# Reading a Predicted Antibody Interface on a Bacterial Acetyltransferase

Our target is [ribosomal protein bS18]-alanine N-acetyltransferase from Actinomycetota, possibly one domain of it.

Target sequence: MPVTSATIRSMQWSDVESVVALEQQLFPVDAWSPEAFWAELALVPQTRCYIVAVDSHEQIVGYAGLFNAGSDADIQTVAVAPDAQGRGIGRLLLRSLLDTARSRGSSRVFLEVRSDNASAMAMYLAHGFEQLNVRRDYYAPGVDAVVMRLMVGHE

Starting antibody, heavy-chain and light-chain variable domains: VH: QVQLVQSGAEVKKPGASVKVSCKASGYTFTGFYLHWVRQAPGQGLEWMGYIDTEGGTAEYNQKFKDRVTMTRDTSTSTVYMELSSLRSEDTAVYYCARVAPFGPGFAYWGQGTLVTVSS VL: DVVMTQSPLSLPVTLGQPASISCRSSQSFLNDDGGIFLHWFQQRPGQSPRRLIYKIFVLDSGVPDRFSGSGSGTDFTLKISRVEAEDVGVYYCSQGLQNPITFGGGTKVEIK

Co-folded model of the target and the binder:
């Protein structure tokens, strides 16, 4: 699909209800609560960056979050509404977080992904993330925790 | 909201066995292993093992493998840890714990169960 | 087994002063850039452990930014930039990459 018309902006407290609804849809086993998102937003901009992707009708179709400290950053989440997947929104969110990491002086960006999330792994590999370590069967039999890293150059 | 609620404190004599329970709620029970970690008074944390809540198999720290048995009951979303041939050095608080779906490490801990072994 | 060695074991600190806790692993199972299963737990008196920092440097939700983690290879550090009364407790590092999962011996932080 060509690049969608979705735009990226900072997540605000008023977005949390919509974000939680998506979180519950996407992660029904262990969705974050509104309180967890509030706790993350309270740390923006010192050690956090949270963003949303918004379509032409002002609907939140995705969200993402970054932790940063010193030269290291960690991608906390990148999530796209099921009806909006496959339209490049995940890449838009990821690139925005990576730009933020660069601007804040990060030289390394890390993330963890479940081994059974092939779509997410493919996106991260395509952006230059490399697999560093695997904790086998970490979540369940055959479901590993895969840690990936991107080395970030300043441009 | 993930919760891990453990059974109450126990007092046992040396040579006996104890069975501690951990009831999980707020998530799909079979989607995550449950681990056990103990802490003797004034001492640090010691990992005992985990149970595969779906299949019922367990992996134990070799230190305990001859004395520990972990089981689960999927109908009640509960895991059990049984430690046999108790000694005074087994006096400890026993915790169940679960990893987070995002970000590794034990994000969720039960409240702990004090097991006292005294002659 | 991977042995996690913490120092100091006891750390009395004046309120408002910095604190630094060292953790060393007996094996370099973590590569230079990927100590992804090296975590820090805080245990306040009478409470269950609480995950404080995961993946060397990532603060858990609700953890104030006066806490920081760093390190690579076999050497890792937890820092508190300004110790507050609520920071009293025992801090443990942990490795979760290789079974058995192992913890450092703990560092007791107390206000003097």
């Amino acid at each position: 699909m060509p690049v969608t018309s979705a735009t990226i902006r900072s997540m605000q407290w008023s977005d949390v209800e919509s974000v939680v609804a998506l979180e519950q849809q996407l992660f029904p086993v262990d969705a974050w609560s509104p309180e967890a998102f509030w706790a993350e937003l309270a740390l923006v901009p010192q050690t956090r960056c949270y963003i949303v992707a918004v379509d032409s009708h002002e609907q939140i179709v995705g969200y993402a979050g970054l932790f940063n400290a010193g030269s290291d950053a960690d991608i906390q989440t990148v999530a796209v509404a099921p009806d909006a997947q496959g339209r490049g929104i995940g890449r838009l969110l990821l690139r925005s977080l990576l730009d933020t990491a660069r601007s804040r002086g990060s030289s390394r960006v890390f993330l963890e992904v479940r081994s059974d999330n092939a779509s997410a792994m493919a996106m991260y590999l395509a952006h230059g993330f490399e697999q560093l370590n695997v904790r086998r069967d970490y979540y369940a039999p055959g479901v590993d925790a895969v840690v990936m890293r991107l080395m970030v150059g300043h441009e | 909201q993930v919760q891990l609620v453990q059974s109450g404190a126990e007092v046992k004599k040396p040579g006996a066995s104890v069975k501690v329970s951990c009831k999980a709620s707020g998530y799909t029970f079979t989607g995550f292993y449950l681990h056990w970690v103990r802490q003797a008074p004034g001492q640090g944390l010691e990992w005992m093992g985990y149970i595969d809540t779906e299949g019922g198999t367990a992996e134990y720290n070799q230190k305990f493998k001859d004395r520990v048995t972990m089981t689960r009951d999927t109908s009640t979303s509960t895991v059990y840890m049984e430690l046999s041939s108790l000694r005074s050095e087994d006096t400890a608080v026993y915790y169940c714990a679960r990893v987070a779906p995002f970000g590794p490490g034990f994000a969720y801990w039960g409240q702990g169960t004090l097991v006292t072994v005294s002659s | 087994d991977v042995v996690m060695t913490q120092s100091p074991l006891s750390l009395p600190v004046t309120l408002g002063q910095p604190a630094s806790i060292s953790c060393r692993s007996s094996q370099s199972f973590l590569n230079d850039d990927g100590g992804i299963f090296l975590h820090w737990f805080q245990q306040r008196p009478g409470q269950s452990p609480r995950r404080l920092i995961y993946k060397i440097f990532v603060l858990d939700s609700g953890v104030p930014d006066r806490f920081s983690g760093s390190g690579s290879g076999t050497d890792f550090t937890l820092k508190i930039s300004r110790v507050e009364a609520e920071d009293v407790g025992v801090y443990y590092c942990s490795q979760g990459l290789q079974n058995p999962i192992t913890f450092g011996g703990g560092t007791k932080v107390e206000i003097k």

Residues are numbered straight along each chain. Everything here, structures and verdicts alike, is computed from predicted complexes, and nothing is measured.

## Heavy-chain loops 1 and 3, light-chain loops 1 and 3

Round 1 pairs heavy-chain glycine 103 to serine with light-chain phenylalanine 37 to tryptophan. Gly103 gives a backbone hydrogen bond to the target's Glu112, and Phe37 packs on target Arg135, Ala145 and Val147. The pair is predicted to bind worse than the starting design, which stays the running best. Ser103 only grazes Glu112 and Tyr138, while Trp37 keeps its old neighbors and adds Tyr138. Perhaps the extra ring cannot repay the lost hydrogen bond, though the two substitutions are not separated.

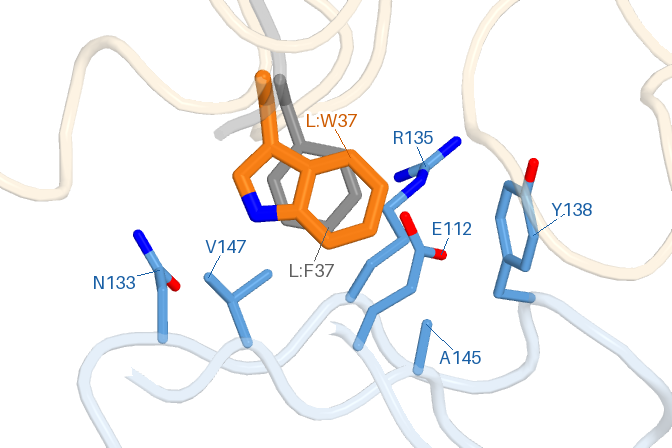
Light-chain phenylalanine 37 (gray) to tryptophan (orange), with target Glu112, Asn133, Arg135, Tyr138, Ala145 and Val147 in blue. Only one of the repeated predictions is pictured each time, with dashes for its possible hydrogen bonds; only those that persist from model to model count as bonds in the text.

Round 2 takes heavy-chain tyrosine 33 to arginine and light-chain isoleucine 101 to glutamate. Tyr33 packs on target Asp137, Ala140 and Pro141; Ile101 sits at the edge, near Arg135. The modelled interaction is about as strong as before, so the running best stands. Arg33 hydrogen-bonds through its side chain to the backbone of Asp137, and Glu101 forms a salt bridge with Arg135. Both contacts make chemical sense, but heavy-chain Pro101 loses its backbone hydrogen bond to Tyr139, which may offset them.

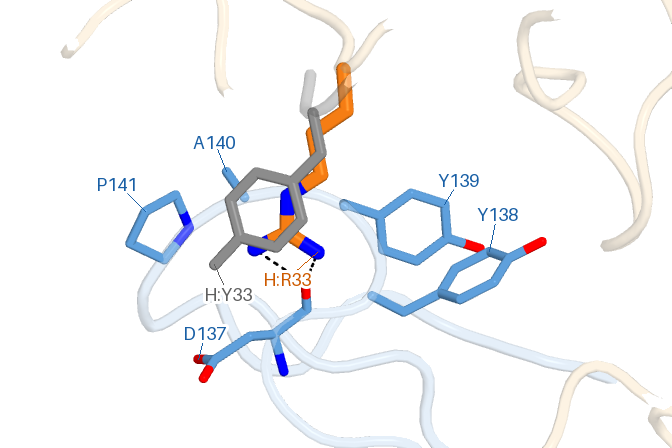
Heavy-chain tyrosine 33 to arginine, with target Asp137, Tyr138, Tyr139, Ala140 and Pro141.

## Light-chain loops 1 and 2 near Phe67

Round 3 stays on the light chain: glycine 34 to phenylalanine, valine 58 to methionine, and leucine 59 to glutamate. Gly34 offers a backbone hydrogen bond to target Asn133. Val58 packs on Phe67 and Asp74, and Leu59 packs on Phe67 while its backbone bonds to Arg48. This trio is expected to be a much weaker binder, and the running best is unchanged. The model cannot place any of the three new residues reliably, so there are no new contacts to interpret. One plausible contributor is Glu59, which brings a charge to a greasy spot beside Phe67.

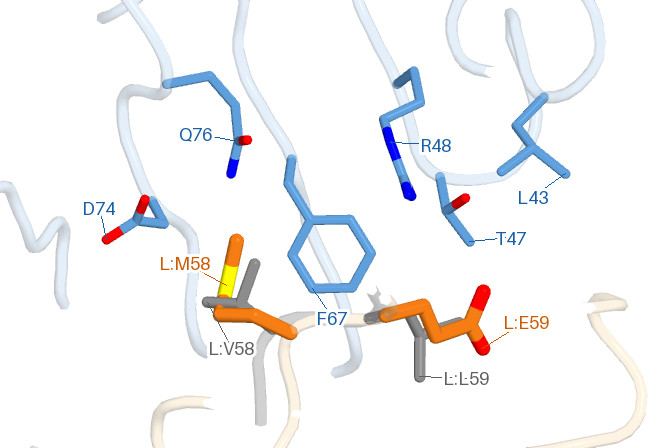
Light-chain valine 58 to methionine and leucine 59 to glutamate, with target Leu43, Thr47, Arg48, Phe67, Asp74 and Gln76.

## The third loops of both chains

Round 4 enlarges two side chains: heavy-chain valine 99 to phenylalanine and light-chain leucine 97 to tyrosine. Val99 packs on target Tyr138, and Leu97 reaches Arg135 through its backbone. Together they are expected to reduce affinity, so we keep the running best. Yet Phe99 still packs on Tyr138, and Tyr97 keeps its backbone hydrogen bond. The contacts at these two positions do not explain the drop; the added bulk simply brings nothing visible in return.

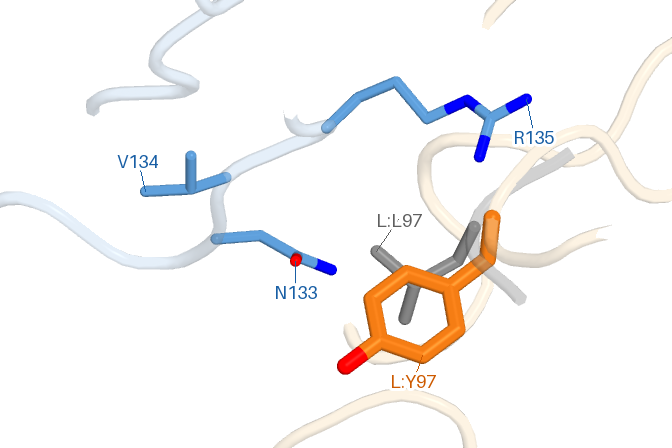
Light-chain leucine 97 to tyrosine, with target Asn133, Val134 and Arg135.

Round 5 changes heavy-chain proline 101 to arginine and light-chain glycine 96 to aspartate. Pro101 packs on target Asp30 and gives a backbone hydrogen bond to Tyr139; Gly96 gives one to Arg135. This version is a better predicted binder than the starting design and becomes the running best. Arg101 forms a salt bridge with Glu23, packs on Phe27 and Asp30, and hydrogen-bonds to Asp30 through both backbone and side chain. Asp96 keeps its backbone bond to Arg135. A positive side chain among the target's acidic residues is a likely reason, though Asp96 arrives with it and may share the credit.

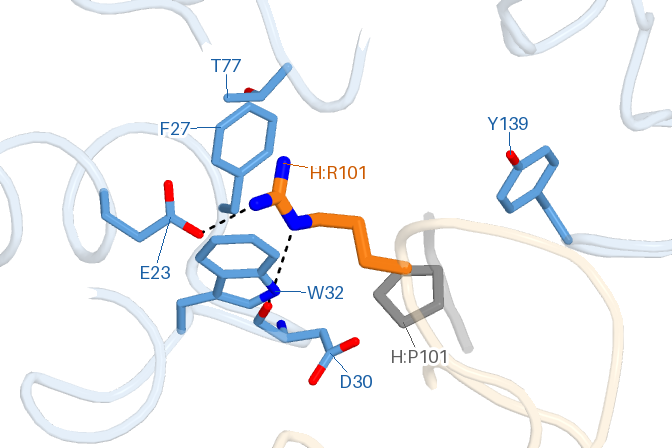
Heavy-chain proline 101 to arginine, with target Glu23, Phe27, Asp30, Trp32, Thr77 and Tyr139.

Round 6 builds on that design with light-chain valine 58 to arginine and leucine 97 to phenylalanine. Val58 packs on target Phe67 and Asp74, while Leu97 now only brushes Asn133, Val134 and Arg135. The modelled interaction gets weaker, and the running best holds. On paper the new contacts look attractive: Arg58 adds a salt bridge with Asp74, and Phe97 packs on Asn133 and bonds to Arg135 through its backbone. Perhaps a long, charged side chain suits Phe67 less well than compact, greasy valine.

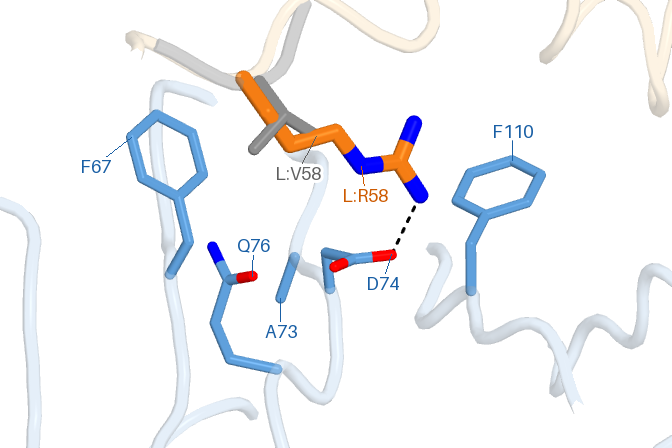
Light-chain valine 58 to arginine, with target Phe67, Ala73, Asp74, Gln76 and Phe110.

## Light-chain Ile36 and Phe57, heavy-chain Tyr33

Round 7 is gentle: heavy-chain threonine 57 to serine, light-chain asparagine 31 to aspartate, and light-chain isoleucine 36 to valine. Thr57 has no lasting target contact and Asn31 only grazes Leu132, but Ile36 packs on target Phe110, Asn133 and Val147. Predicted binding hardly moves, and the running best remains. None of the three new residues holds a steady contact. Valine is slightly smaller than isoleucine, which may explain its weaker reach, yet the loss seems to cost little here.

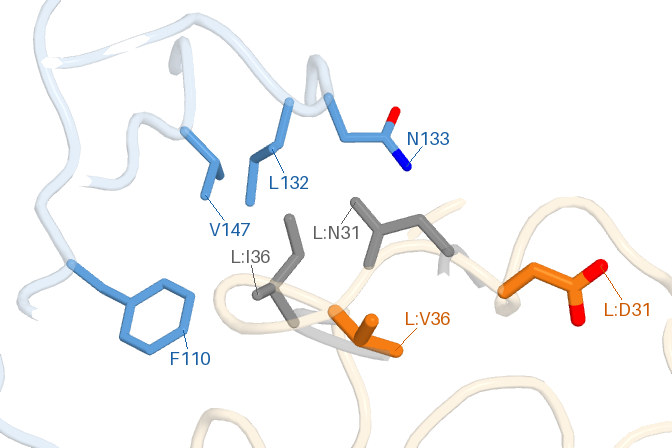
Light-chain isoleucine 36 to valine and asparagine 31 to aspartate, with target Phe110, Leu132, Asn133 and Val147.

Round 8 tests heavy-chain tyrosine 33 to serine with light-chain phenylalanine 57 to leucine. In the running best, Tyr33 hydrogen-bonds through its side chain to the backbone of target Asp137 and packs on Ala140 and Pro141. Phe57 spreads over Phe67, Asp72, Ala73, Asp74 and Phe110. The double change is predicted to bind far worse and is dropped. Ser33 is left with a backbone-to-backbone bond to Tyr139, and Leu57 packs only on Phe67 and Asp72. Both replacements are smaller and lack a ring, so lost coverage is the natural inference.

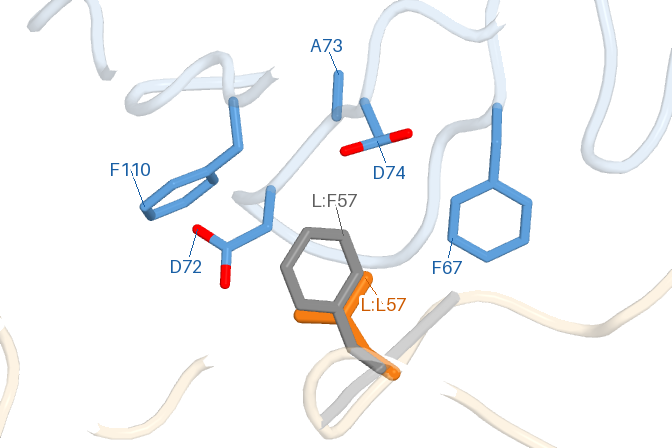
Light-chain phenylalanine 57 to leucine, with target Phe67, Asp72, Ala73, Asp74 and Phe110.

Round 9 returns to heavy-chain tyrosine 33, now to proline, alongside heavy-chain glycine 103 to asparagine. Tyr33 has the contacts we have just seen; Gly103 gives backbone hydrogen bonds to target Glu112 and Tyr138. The result is a poorer predicted binder, and the running best carries on. Pro33 packs on Tyr139 instead, while Asn103 keeps the bond to Tyr138 but not the one to Glu112. Proline has no polar side-chain group to reach Asp137, which may be part of the loss.

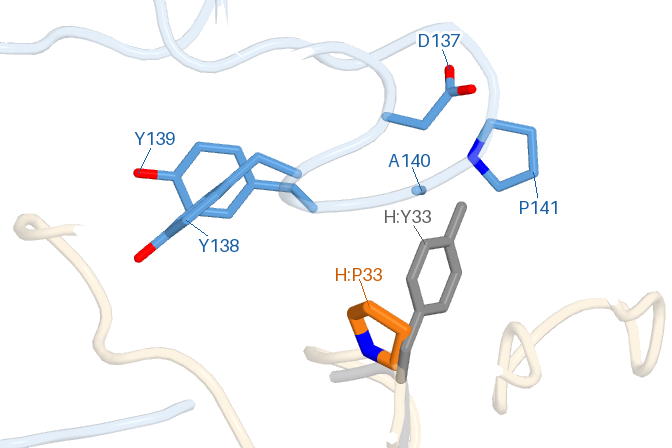
Heavy-chain tyrosine 33 to proline, with target Asp137, Tyr138, Tyr139, Ala140 and Pro141.

Round 10 combines heavy-chain tyrosine 27 to tryptophan, heavy-chain glycine 103 to tyrosine, and light-chain phenylalanine 57 to tyrosine. Tyr27 just touches target Val29, Gly103 bonds to Glu112 and Tyr138 through its backbone, and Phe57 covers its wide patch around Phe67. The combination is expected to be a weaker binder, leaving the running best in place. Trp27 packs on Val29, and Tyr103 packs on Gln76 and hydrogen-bonds to its backbone. Tyr57, however, shrinks to Phe67 and Asp72. Its added hydroxyl may sit poorly in greasy surroundings, but three substitutions share this result.

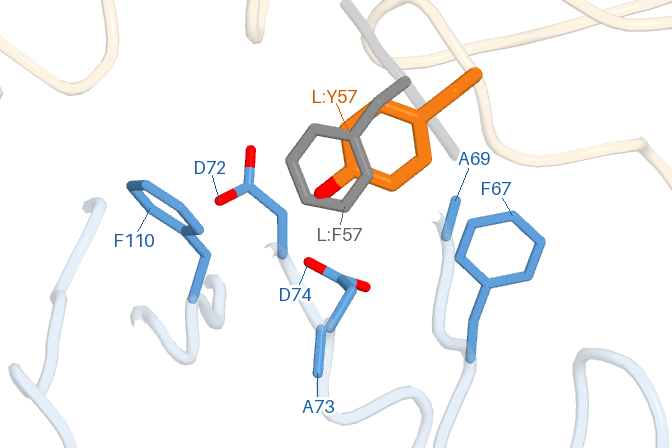
Light-chain phenylalanine 57 to tyrosine, with target Phe67, Ala69, Asp72, Ala73, Asp74 and Phe110.

## The first loops of both chains

Round 11 makes heavy-chain glycine 31 to proline and light-chain aspartate 33 to threonine. Gly31 skims target Val29 and Tyr139; Asp33 forms salt bridges with Arg108 and Arg149. Surprisingly or not, the modelled interaction stays level, and the running best is kept. Pro31 packs on Ala140. Thr33, without a charge, gives up both salt bridges but packs on Phe110 and Leu132, which may compensate.

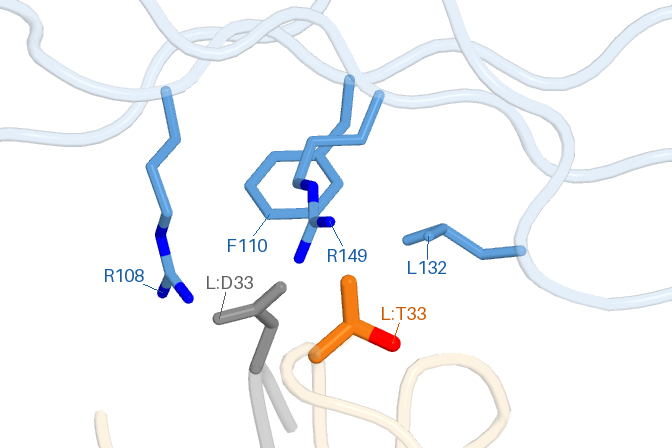
Light-chain aspartate 33 to threonine, with target Arg108, Phe110, Leu132 and Arg149.

Round 12 repeats heavy-chain threonine 57 to serine and light-chain asparagine 31 to aspartate, adding light-chain aspartate 60 to alanine. Thr57 touches nothing steadily, Asn31 grazes target Leu132, and Asp60 lies at the fringe of Arg48. No real change in affinity is expected, so the running best is untouched. Ser57 and Asp31 make no steady contact, and Ala60 still just meets Arg48. Small changes at the rim probably have little to gain or lose.

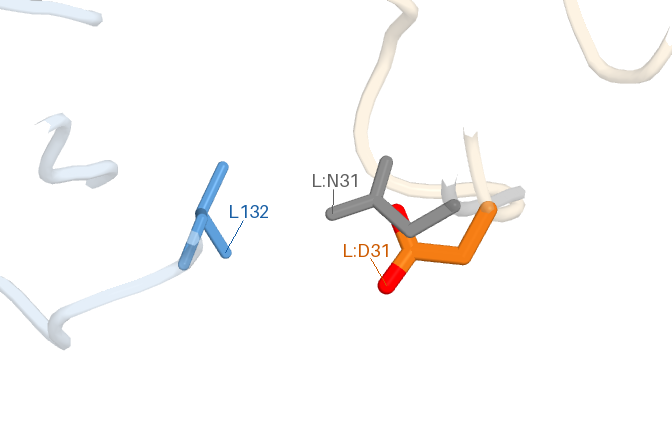
Light-chain asparagine 31 to aspartate, with target Leu132.

Round 13 brings heavy-chain threonine 28 to aspartate, heavy-chain phenylalanine 32 to leucine, and light-chain phenylalanine 57 to valine. Thr28 packs on target Val29 and shares a backbone-to-backbone bond with it, Phe32 packs on Val29 and Asp30, and Phe57 has its broad patch. The trio is predicted to bind worse than the running best, which survives. Asp28 and Leu32 still pack on Val29, but Val57 merely skirts Phe67 and Asp72. Valine is probably too small to cover that patch, although the other two changes could also contribute.

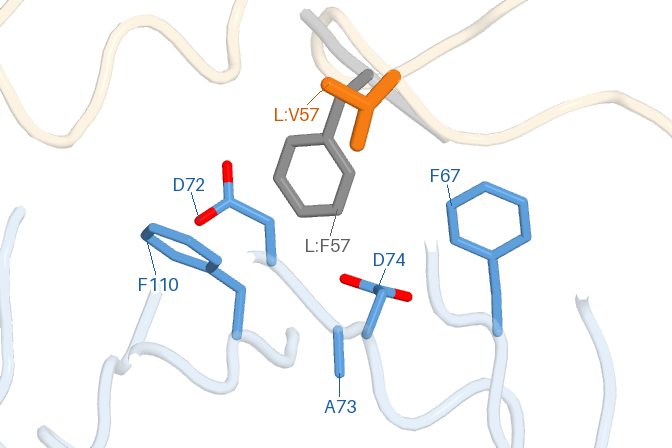
Light-chain phenylalanine 57 to valine, with target Phe67, Asp72, Ala73, Asp74 and Phe110.

Round 14 changes three light-chain residues: leucine 30 to serine, isoleucine 36 to valine, and isoleucine 56 to serine. Leu30 and Ile56 have no steady target contact, while Ile36 packs on Phe110, Asn133 and Val147. This design is expected to be a much stronger binder and becomes the running best. Val36 packs on Phe110 and Val147 and gains a backbone hydrogen bond to Arg135; neither serine touches the target steadily. Several hydrogen bonds elsewhere disappear, so contacts alone do not explain the size of the gain. Serine may simply be more at ease than a greasy residue where the target offers no cover.

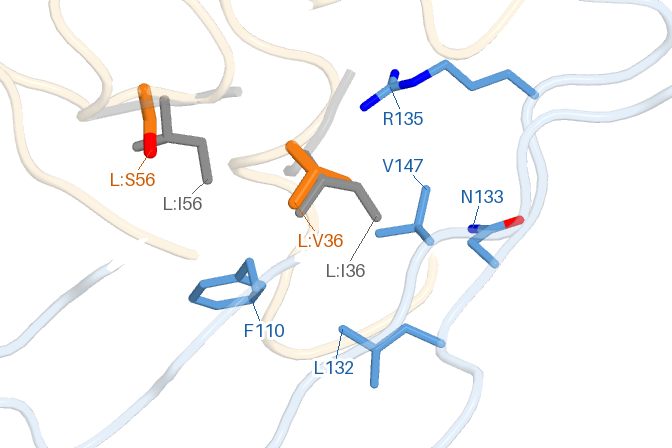
Light-chain isoleucine 36 to valine and isoleucine 56 to serine, with target Phe110, Leu132, Asn133, Arg135 and Val147.

## Heavy-chain Phe32 and Phe102

Round 15 replaces two heavy-chain rings: phenylalanine 32 to leucine and phenylalanine 102 to isoleucine. Phe32 packs on target Val29 and Asp30, Phe102 on Trp32, Gln76 and Thr77. The substitutions are expected to enhance affinity, and this design takes over as the running best. Leu32 keeps both neighbors, and Ile102 keeps Trp32 alone. Nearby, the Thr28 side chain bonds to the backbone of Pro28, and Tyr33 regains its bond to the backbone of Asp137. Smaller greasy side chains seem sufficient here, though which one helps is unresolved.

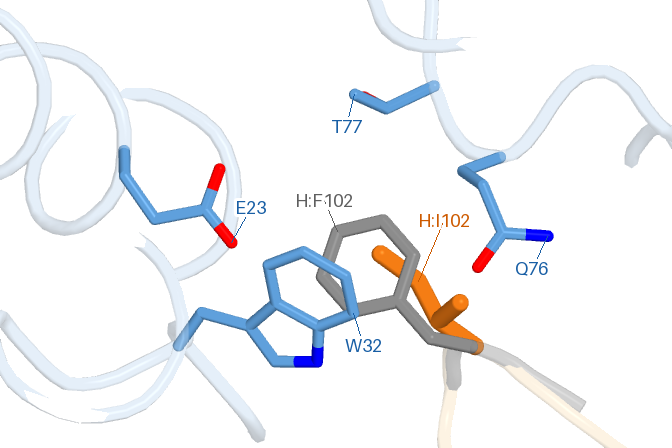
Heavy-chain phenylalanine 102 to isoleucine, with target Glu23, Trp32, Gln76 and Thr77.

## Heavy-chain Tyr33 and light-chain loops 1 to 3

Round 16 tries heavy-chain tyrosine 33 to asparagine, light-chain valine 58 to methionine, and light-chain leucine 59 to phenylalanine. Tyr33 hydrogen-bonds to the backbone of target Asp137; Val58 packs on Phe67 and Asp74; Leu59 packs on Phe67 and bonds to Arg48 through its backbone. The set is a poorer predicted binder, and the running best stays. Met58 and Phe59 preserve those contacts, but Asn33 barely meets Asp137, perhaps because it is shorter. Light-chain Ser61 also loses its hydrogen bond to Glu40, so the blame cannot be assigned.

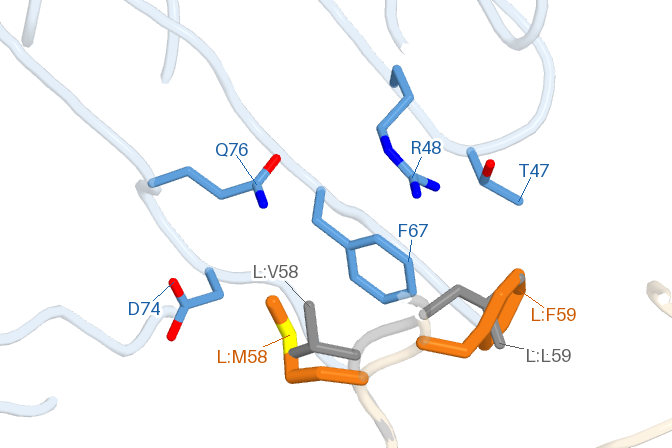
Light-chain valine 58 to methionine and leucine 59 to phenylalanine, with target Thr47, Arg48, Phe67, Asp74 and Gln76.

Round 17 takes light-chain phenylalanine 37 to tyrosine, serine 61 to glycine, and leucine 97 to tyrosine. Phe37 packs on target Asn133 and Arg135, Ser61 hydrogen-bonds to Glu40 and to the backbone of Ala36, and Leu97 skims Asn133. Predicted binding is essentially unchanged, and the running best is retained. Tyr37 packs on Asn133 and its side chain bonds to the backbone of Val134. Gly61, having no side chain, loses both hydrogen bonds, and Tyr97 finds no steady partner. The gain at 37 may balance the loss at 61.

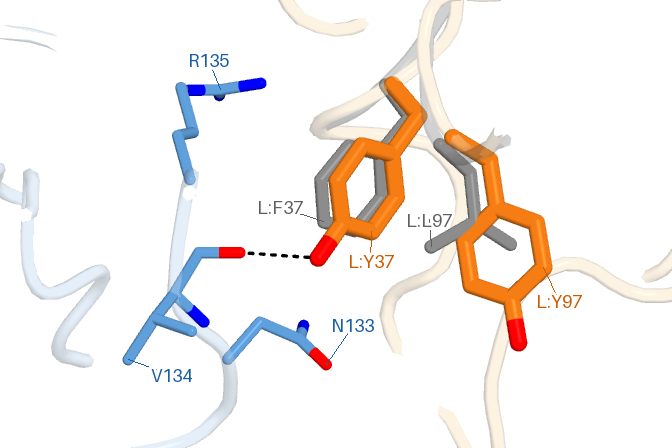
Light-chain phenylalanine 37 to tyrosine and leucine 97 to tyrosine, with target Asn133, Val134 and Arg135.

The overall best is therefore the design from round 15, a far better predicted binder than the starting antibody.

Final design, heavy-chain and light-chain variable domains: VH: QVQLVQSGAEVKKPGASVKVSCKASGYTFTGLYLHWVRQAPGQGLEWMGYIDTEGGTAEYNQKFKDRVTMTRDTSTSTVYMELSSLRSEDTAVYYCARVARIGPGFAYWGQGTLVTVSS VL: DVVMTQSPLSLPVTLGQPASISCRSSQSFSNDDGGVFLHWFQQRPGQSPRRLIYKSFVLDSGVPDRFSGSGSGTDFTLKISRVEAEDVGVYYCSQDLQNPITFGGGTKVEIK

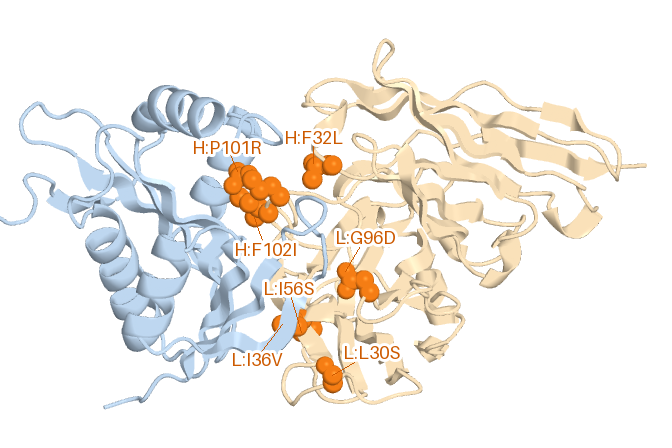
The whole final complex, with the target pale blue, the binder pale orange, and side chains that differ from the start shown as orange spheres.

## What this target wants from a binder

The predictions favor a positive side chain at heavy-chain 101, where arginine meets the target's Glu23 and Asp30. They also favor aspartate at light-chain 96, which pairs with Arg135 in the final model. These two arrive together, so their shares are unknown.

At light-chain 57, keep phenylalanine. Leucine, tyrosine and valine all narrow its contact around Phe67 and Phe110, and all appear in weaker designs, though always in company. Beside it, compact, greasy Val58 and Leu59 look preferable to longer, bulkier or charged replacements, with the same caution.

At heavy-chain 33, tyrosine is the safe choice. Arginine holds level, while serine, proline and asparagine fall in losing rounds. Its bond to Asp137 is not indispensable, however, since the large gain in round 14 comes without it. Heavy-chain Gly103 is also best left alone: serine, asparagine and tyrosine all accompany losses.

Modest greasy side chains serve at heavy-chain 32 and 102, against Val29 and Trp32. Leu32 also appears in a losing round, so its benefit depends on its partners or is small. Light-chain valine 36 is acceptable, and serines at 30 and 56, away from the target, come with the largest gain, for reasons the contacts do not settle.

What should we avoid? Mainly, trading coverage of Phe67 for smaller or more polar groups, and adding bulk at light-chain 97, where larger rings never bring a predicted gain. An attractive new contact is not enough by itself: Arg58 gains a salt bridge, and its design is still predicted to bind worse.